# Changing a minibinder against a Streptomyces SUKH-3 domain protein

A tryptophan, set in a loop between two glutamates, was the most distinctive residue of the site on this target, a SUKH-3 domain containing protein from Streptomyces. No experiment stood behind the structures or binding outcomes described here; all were computed.

Target sequence: MTTQETHRWSENTERALRAAGWFPGRQVETAHWEAALEERGGFEIHRAARVFLQEFGGLQVERAPAMSALGRTPFVLDPLAAEWEEEIFDVLGEQAGVPLYPVGATDRGGIYLGLSPKGAMYSGLDYVQLVAETPDAALERLVEVERRNS

Starting minibinder, 70 residues: MYRIKVRVYRRDPETGALRLLRSMKVDAPSVGMGTVYEYAAEFLREVGQARLLGDPENTVIRIPKSRRLP

Computed backbone of the complex, before any changes:
Amino acid sequence: MTTQETHRWSENTERALRAAGWFPGRQVETAHWEAALEERGGFEIHRAARVFLQEFGGLQVERAPAMSALGRTPFVLDPLAAEWEEEIFDVLGEQAGVPLYPVGATDRGGIYLGLSPKGAMYSGLDYVQLVAETPDAALERLVEVERRNS
Amino acid sequence: MYRIKVRVYRRDPETGALRLLRSMKVDAPSVGMGTVYEYAAEFLREVGQARLLGDPENTVIRIPKSRRLP
């Protein structure tokens, strides 16, 4: 059986991404983020992060509409949120057992988002948590899951 | 608006030595120490570490770097 409908995301998650500016085939320049993070953190981009940022970089994504509990804020797929935070990313990467490249932040920039070379997304500030093993699953969890205790 | 790297230290009252308690990054309208203190205190409150400012006589706040946001 072959399906032409992809199952990247639920309808709600795809709607949130489209509302933020995503569309199939989106591709943006990433060189300015790469240069800035190299200068202000010594970060070296890997392919999974570059591919992700080419498709999703720069988006501010609303989490579930006004129906969520208080304290919900959008997450941003702006890697510059992590400028000067190489020490945090070193610690988070050590905890995760893989290097992490910054791809954004949630909780008003209080929790960083990073990608491993294999595309697993992690979140954290002091302690790392796996969001999902793939970027698509991670985006869905960020849109659909209420954030607490971070 | 400025992006400001902030470090909070505890000063040993006997030796004067500084021990780093917490590093943070804040976006604030000014690099003045009063403003920086307010934003740092809010950061610490949000991460559950307001106690780090509980000994102001032995607390040192430094701003190793900042830049104006576009």
């Amino acid at each position: 059986m072959t399906t032409q409908e992809t199952h990247r995301w639920s309808e709600n998650t795809e709607r949130a991404l489209r509302a933020a500016g995503w569309f199939p085939g989106r591709q943006v320049e990433t060189a300015h983020w790469e240069a800035a993070l190299e200068e202000r953190g010594g970060f070296e981009i890997h392919r999974a992060a570059r591919v992700f940022l080419q498709e999703f970089g720069g988006l501010q994504v609303e989490r579930a509409p006004a129906m969520s509990a208080l304290g919900r804020t959008p997450f941003v797929l702006d890697p510059l949120a992590a400028e000067w935070e190489e020490e945090i990313f070193d610690v988070l990467g050590e905890q995760a057992g893989v290097p992490l490249y910054p791809v954004g932040a949630t909780d008003r920039g209080g929790i960083y988002l990073g990608l491993s070379p294999k595309g697993a997304m992690y979140s954290g500030l002091d302690y790392v948590q796996l969001v999902a093993e793939t970027p698509d699953a991670a985006l869905e969890r960020l849109v659909e899951v209420e954030r607490r205790n971070s | 608006m400025y992006r400001i790297k902030v470090r909070v230290y505890r000063r040993d009252p006997e030796t004067g030595a500084l021990r780093l308690l917490r590093s943070m990054k804040v976006d604030a309208p000014s690099v003045g120490m009063g403003t920086v203190y307010e934003y740092a205190a809010e950061f610490l409150r949000e991460v559950g570490q307001a106690r780090l400012l509980g000994d102001p006589e032995n607390t040192v706040i430094r701003i190793p770097k900042s830049r104006r946001l576009p």

In the starting model, binder R3, K65 and R67 lay against that tryptophan, target W84. Every change below was made to the binder.

## Round 1

The I4V, R22E, F43L and E46Q variant had far lower predicted affinity than the starting design. It could not be placed reliably on the target. Binder R22, on strand 2, had formed a salt bridge with target D126, so a glutamate there may have been repelled. The other three positions had made little or no contact, although their effects could not be separated.

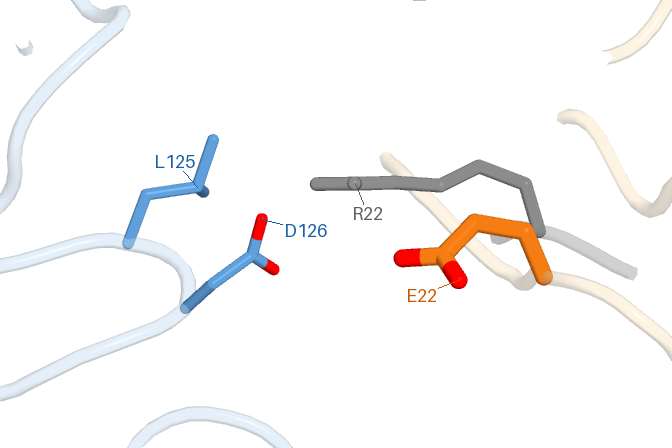
R22E near target L125 and D126, laid onto the earlier design's pose, with the old side chain gray, the new one orange and target residues blue. Here and below, any dashes link polar atoms that lie close in one sampled model; only those that persist from model to model count as bonds in the text.

## Round 2

With L20I, L21Q, Q49R and R67E in place, the binder was predicted to outperform the starting design. On strand 4, R67 had paired with target E83 but sat near the like charge of target R40. E67 formed a salt bridge with R40 and still lay against target W84, plausibly turning repulsion into attraction. On strand 2, I20 gained contact with target I88, L125 and D126, while Q21 only grazed L125. R49, on helix 2, made no steady contact. All four changes were carried forward and shared the credit.

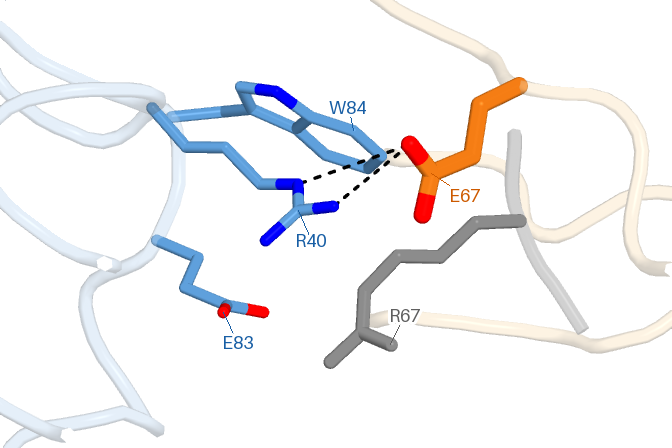
R67E beside target R40, E83 and W84.

## Round 3

Against the best design so far, the F43Y variant was predicted to bind more tightly. Both rings, on helix 1, only brushed target R108. Elsewhere, binder R22 settled against target G109 and binder E46 lost a backbone hydrogen bond to R108. These contacts did not clearly explain the benefit of the added hydroxyl. F43Y was kept.

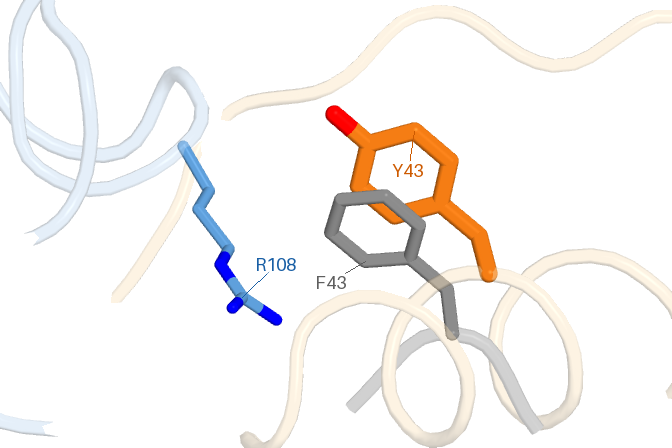
F43Y beside target R108.

## Round 4

The I4S and Q21R variant's computed affinity was about the same as that of the best design so far. Before and after, position 4 on strand 1 only skimmed target W84, as position 21 did target L125, which may explain the tolerance. Neither change was kept.

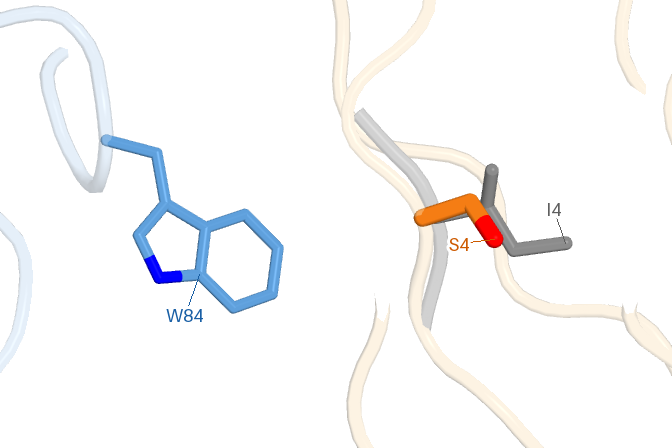
I4S beside target W84.

## Round 5

With K5Y, I20A, S23T and E67K, the binder was predicted to fall far short of the best design so far. No dependable bound structure emerged. Binder K5, on strand 1, had formed a salt bridge with target E85, and S23, on strand 2, a hydrogen bond to it. Tyrosine removed that charge, alanine offered less surface to target L125, and K67 probably revived the repulsion with target R40. Any of these could have contributed.

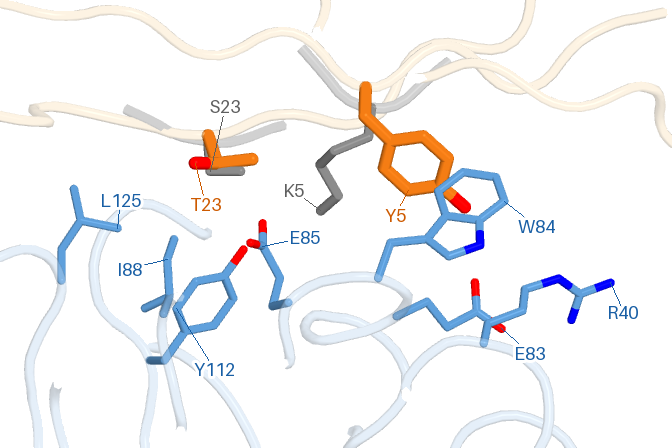
K5Y and S23T laid onto the earlier design's pose, with target residues including W84, E85 and Y112.

## Round 6

The S23N and K25R variant was modelled as binding far more weakly than the best design so far. N23 kept the hydrogen bond to target E85 and added one to target Y112. R25, further along strand 2, reached the target's L80 backbone and E83 carboxylate just as lysine had. The contacts left the drop unexplained.

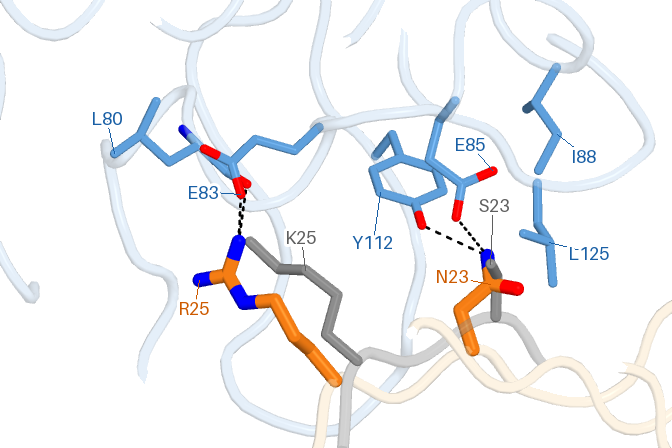
S23N and K25R with target residues including L80, E83, E85 and Y112.

## Round 7

Predicted affinity for the K5N and Q21W variant was far below that of the best design so far. N5 stayed against target W84 but held target E85 by a hydrogen bond in place of a salt bridge, and no longer bonded to the target's E83 backbone. Binder K25 switched its salt bridge from E83 to E85. W21 hardly reached target L125, so its large ring may have been left exposed.

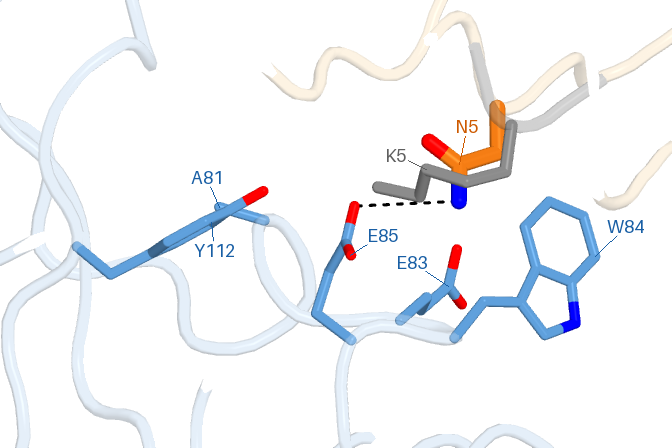
K5N with target A81, E83, W84, E85 and Y112.

## Round 8

Carrying K5L and R51H, the binder outperformed the best design so far in the prediction. L5 gave up lysine's bonds to target E83 and E85 but stayed against target W84, whose indole ring plausibly suited a nonpolar neighbour. Binder R7 gained contact with target I88, and binder R22 a salt bridge with target D107. Position 51, on helix 2, made no steady contact either way, though an indirect effect remained possible. Both changes were carried forward.

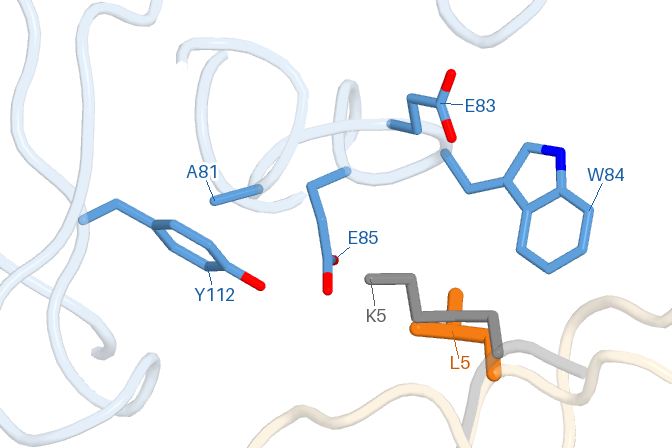
K5L with target A81, E83, W84, E85 and Y112.

## Round 9

Set against the best design so far, the R22Y and E67W variant was expected to bind far more weakly. Y22 still touched target G110 but lost arginine's salt bridge to target D107 and its hydrogen bonds to the target's D107 and R108 backbone. W67 lay against target E83 and W84 without pairing with target R40. Aromatic bulk apparently could not replace these polar links.

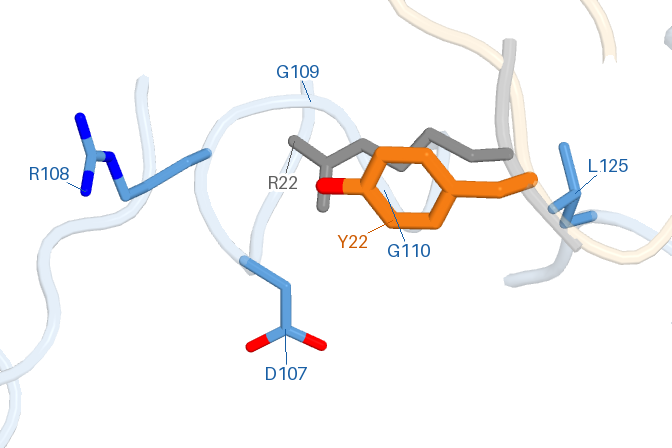
R22Y with target D107, R108, G109, G110 and L125.

## Round 10

The L5W, R19M, Y43W and K65R variant had much lower computed affinity than the best design so far. M19, on strand 2, lost the salt bridge to target D126, and R65, on strand 4, lost the one to target E86. W5 stayed on target W84, but binder R3 came away from it, perhaps through crowding. W43 only grazed target D107 and R108. No single change could be blamed.

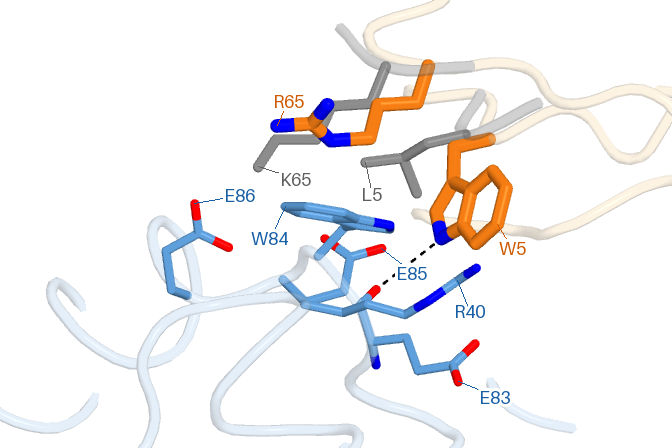
L5W and K65R with target R40, E83, W84, E85 and E86.

## Round 11

With L5V, R7W, R19I and E46N in place, the binder was predicted to underperform the best design so far by a wide margin. V5 still met target W84. On strand 1, W7 touched target E85, E87 and I88 but lacked arginine's salt bridges to the glutamates. I19 likewise touched target D126 without a charge to offer, and N46, on helix 1, lost the backbone hydrogen bond to target R108. Lost charge pairing was a likely cost.

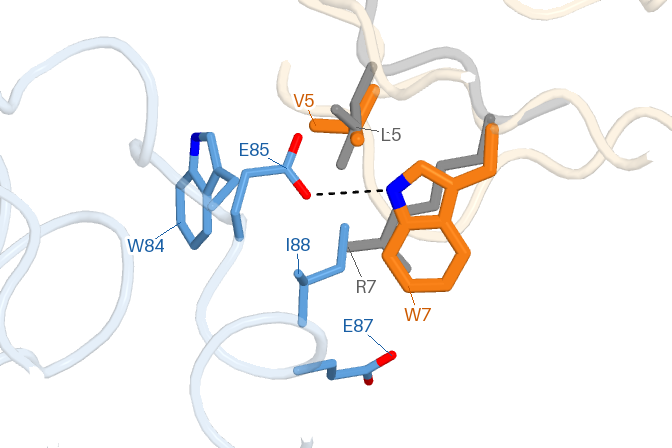
R7W and L5V with target W84, E85, E87 and I88.

## Round 12

The R19K and I20R variant bound far more weakly in the model than the best design so far. The shorter K19 scarcely reached target D126. R20 took over that salt bridge and met target I88, but gave up isoleucine's contact with target L125. Binder R22 also lost its salt bridge to target D107. The placement of positive charge seemed to matter more than its amount.

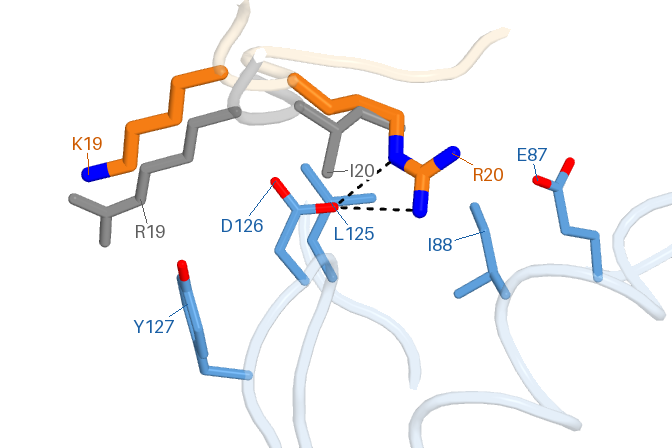
I20R and R19K with target E87, I88, L125, D126 and Y127.

## Round 13

The R22G and K25Y variant's predicted affinity was far lower than that of the best design so far. Its position on the target was uncertain. Glycine removed the side chain that had held target D107 and R108, and may have loosened strand 2. Tyrosine replaced a lysine that had hydrogen-bonded to the target's A81 and E83 backbone.

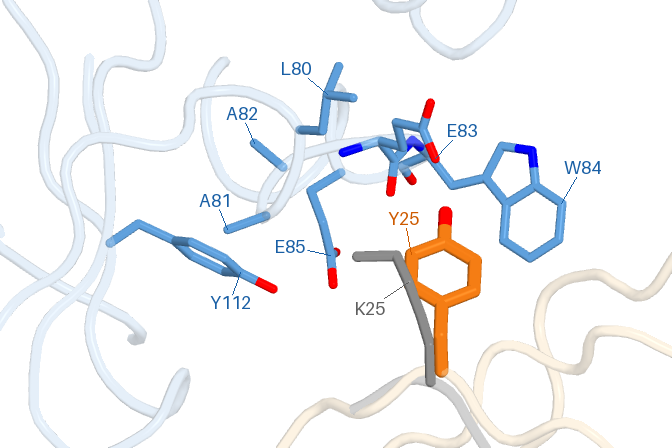
K25Y laid onto the earlier design's pose, with target L80 through E85 and Y112.

## Round 14

With L5V and R22Q, the binder was predicted to underperform the best design so far. V5 remained on target W84, but Q22 only brushed target G109, G110 and L125, probably because a shorter, neutral side chain could not reproduce arginine's bonds. Salt bridges from binder R49 to target D107 and from binder K65 to target E86 also disappeared.

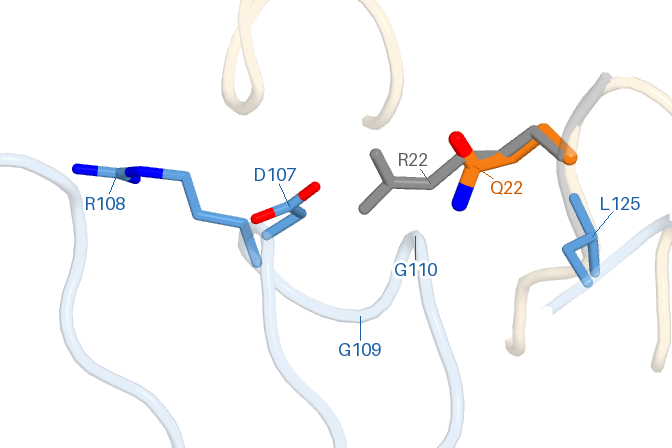
R22Q with target D107, R108, G109, G110 and L125.

## Round 15

Compared with the best design so far, the R22L variant was predicted to bind far more weakly. Leucine, with no charge or side-chain hydrogen-bond donor, lost the hold on target D107, R108 and G110 and merely grazed target L125. Binder R49 also let go of D107. As a lone change, this gave the clearest evidence for arginine at position 22.

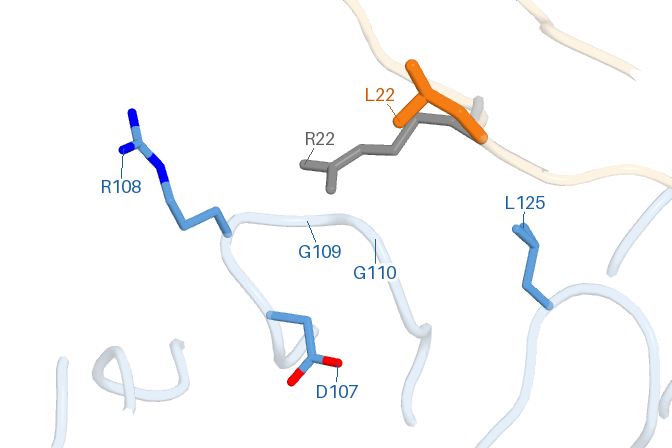
R22L with target D107, R108, G109, G110 and L125.

## Round 16

Computed affinity for the L5K, I20L, K25L and R49Q variant was lower than for the best design so far. K5 regained its salt bridge with target E85, and L20 lay against target I88 and L125. However, L25 traded hydrogen bonds to the target's A81 and E83 backbone for contact with W84, and neither Q49 nor binder R22 now bonded to target D107. Those losses may have outweighed the gains.

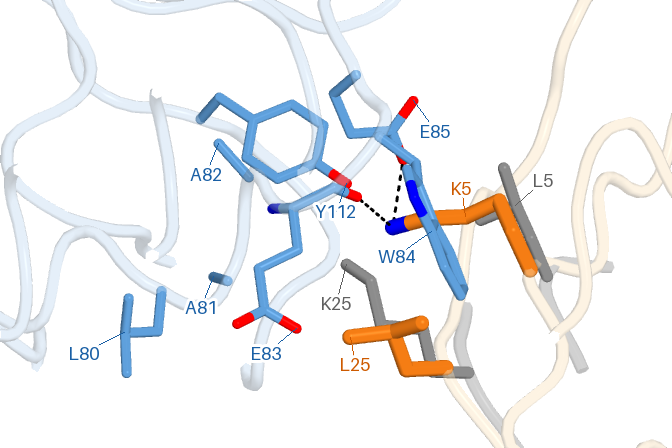
K25L and L5K with target L80 through E85 and Y112.

## The final design and what the target favored

The best design overall came from round 8. It carried K5L, L20I, L21Q, F43Y, Q49R, R51H and R67E, and was predicted to bind far better than the start, with a confidently modelled interface.

Final sequence: MYRILVRVYRRDPETGALRIQRSMKVDAPSVGMGTVYEYAAEYLREVGRAHLLGDPENTVIRIPKSERLP

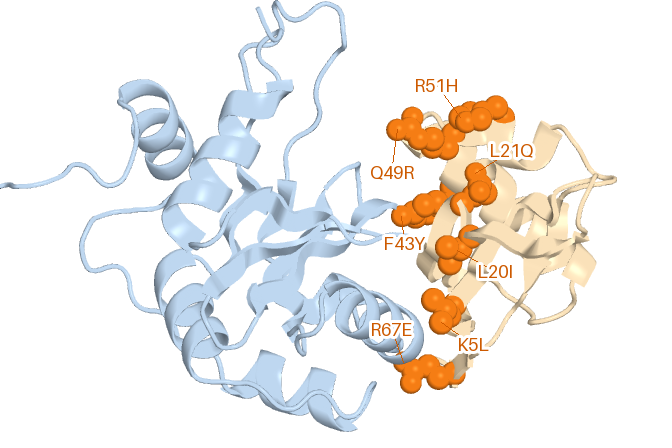
The whole final complex, with the target pale blue, the binder pale orange and side chains that differ from the start as orange spheres.

The predictions favored modest nonpolar contacts surrounded by well-placed charges. Binder R3, L5, K65 and E67 gathered around target W84, and binder I20 rested on target L125. Basic binder side chains met the target's acids: R7 with E85 and E87, R19 with D126, R49 with D107, and K65 with E86. Target R40 was best matched by an acid at binder position 67. Binder S23 hydrogen-bonded to target E85, and binder K25 to the nearby target backbone.

The best-supported preferences were arginine at binder position 22, which held both the charge and the backbone of target D107, and tyrosine over phenylalanine at 43. The predictions argued against replacing R22. Less certainly, since those changes came in groups, they also disfavored replacing binder R7, R19, S23 or K25, putting an aromatic ring at position 5, or placing a positive charge at 67.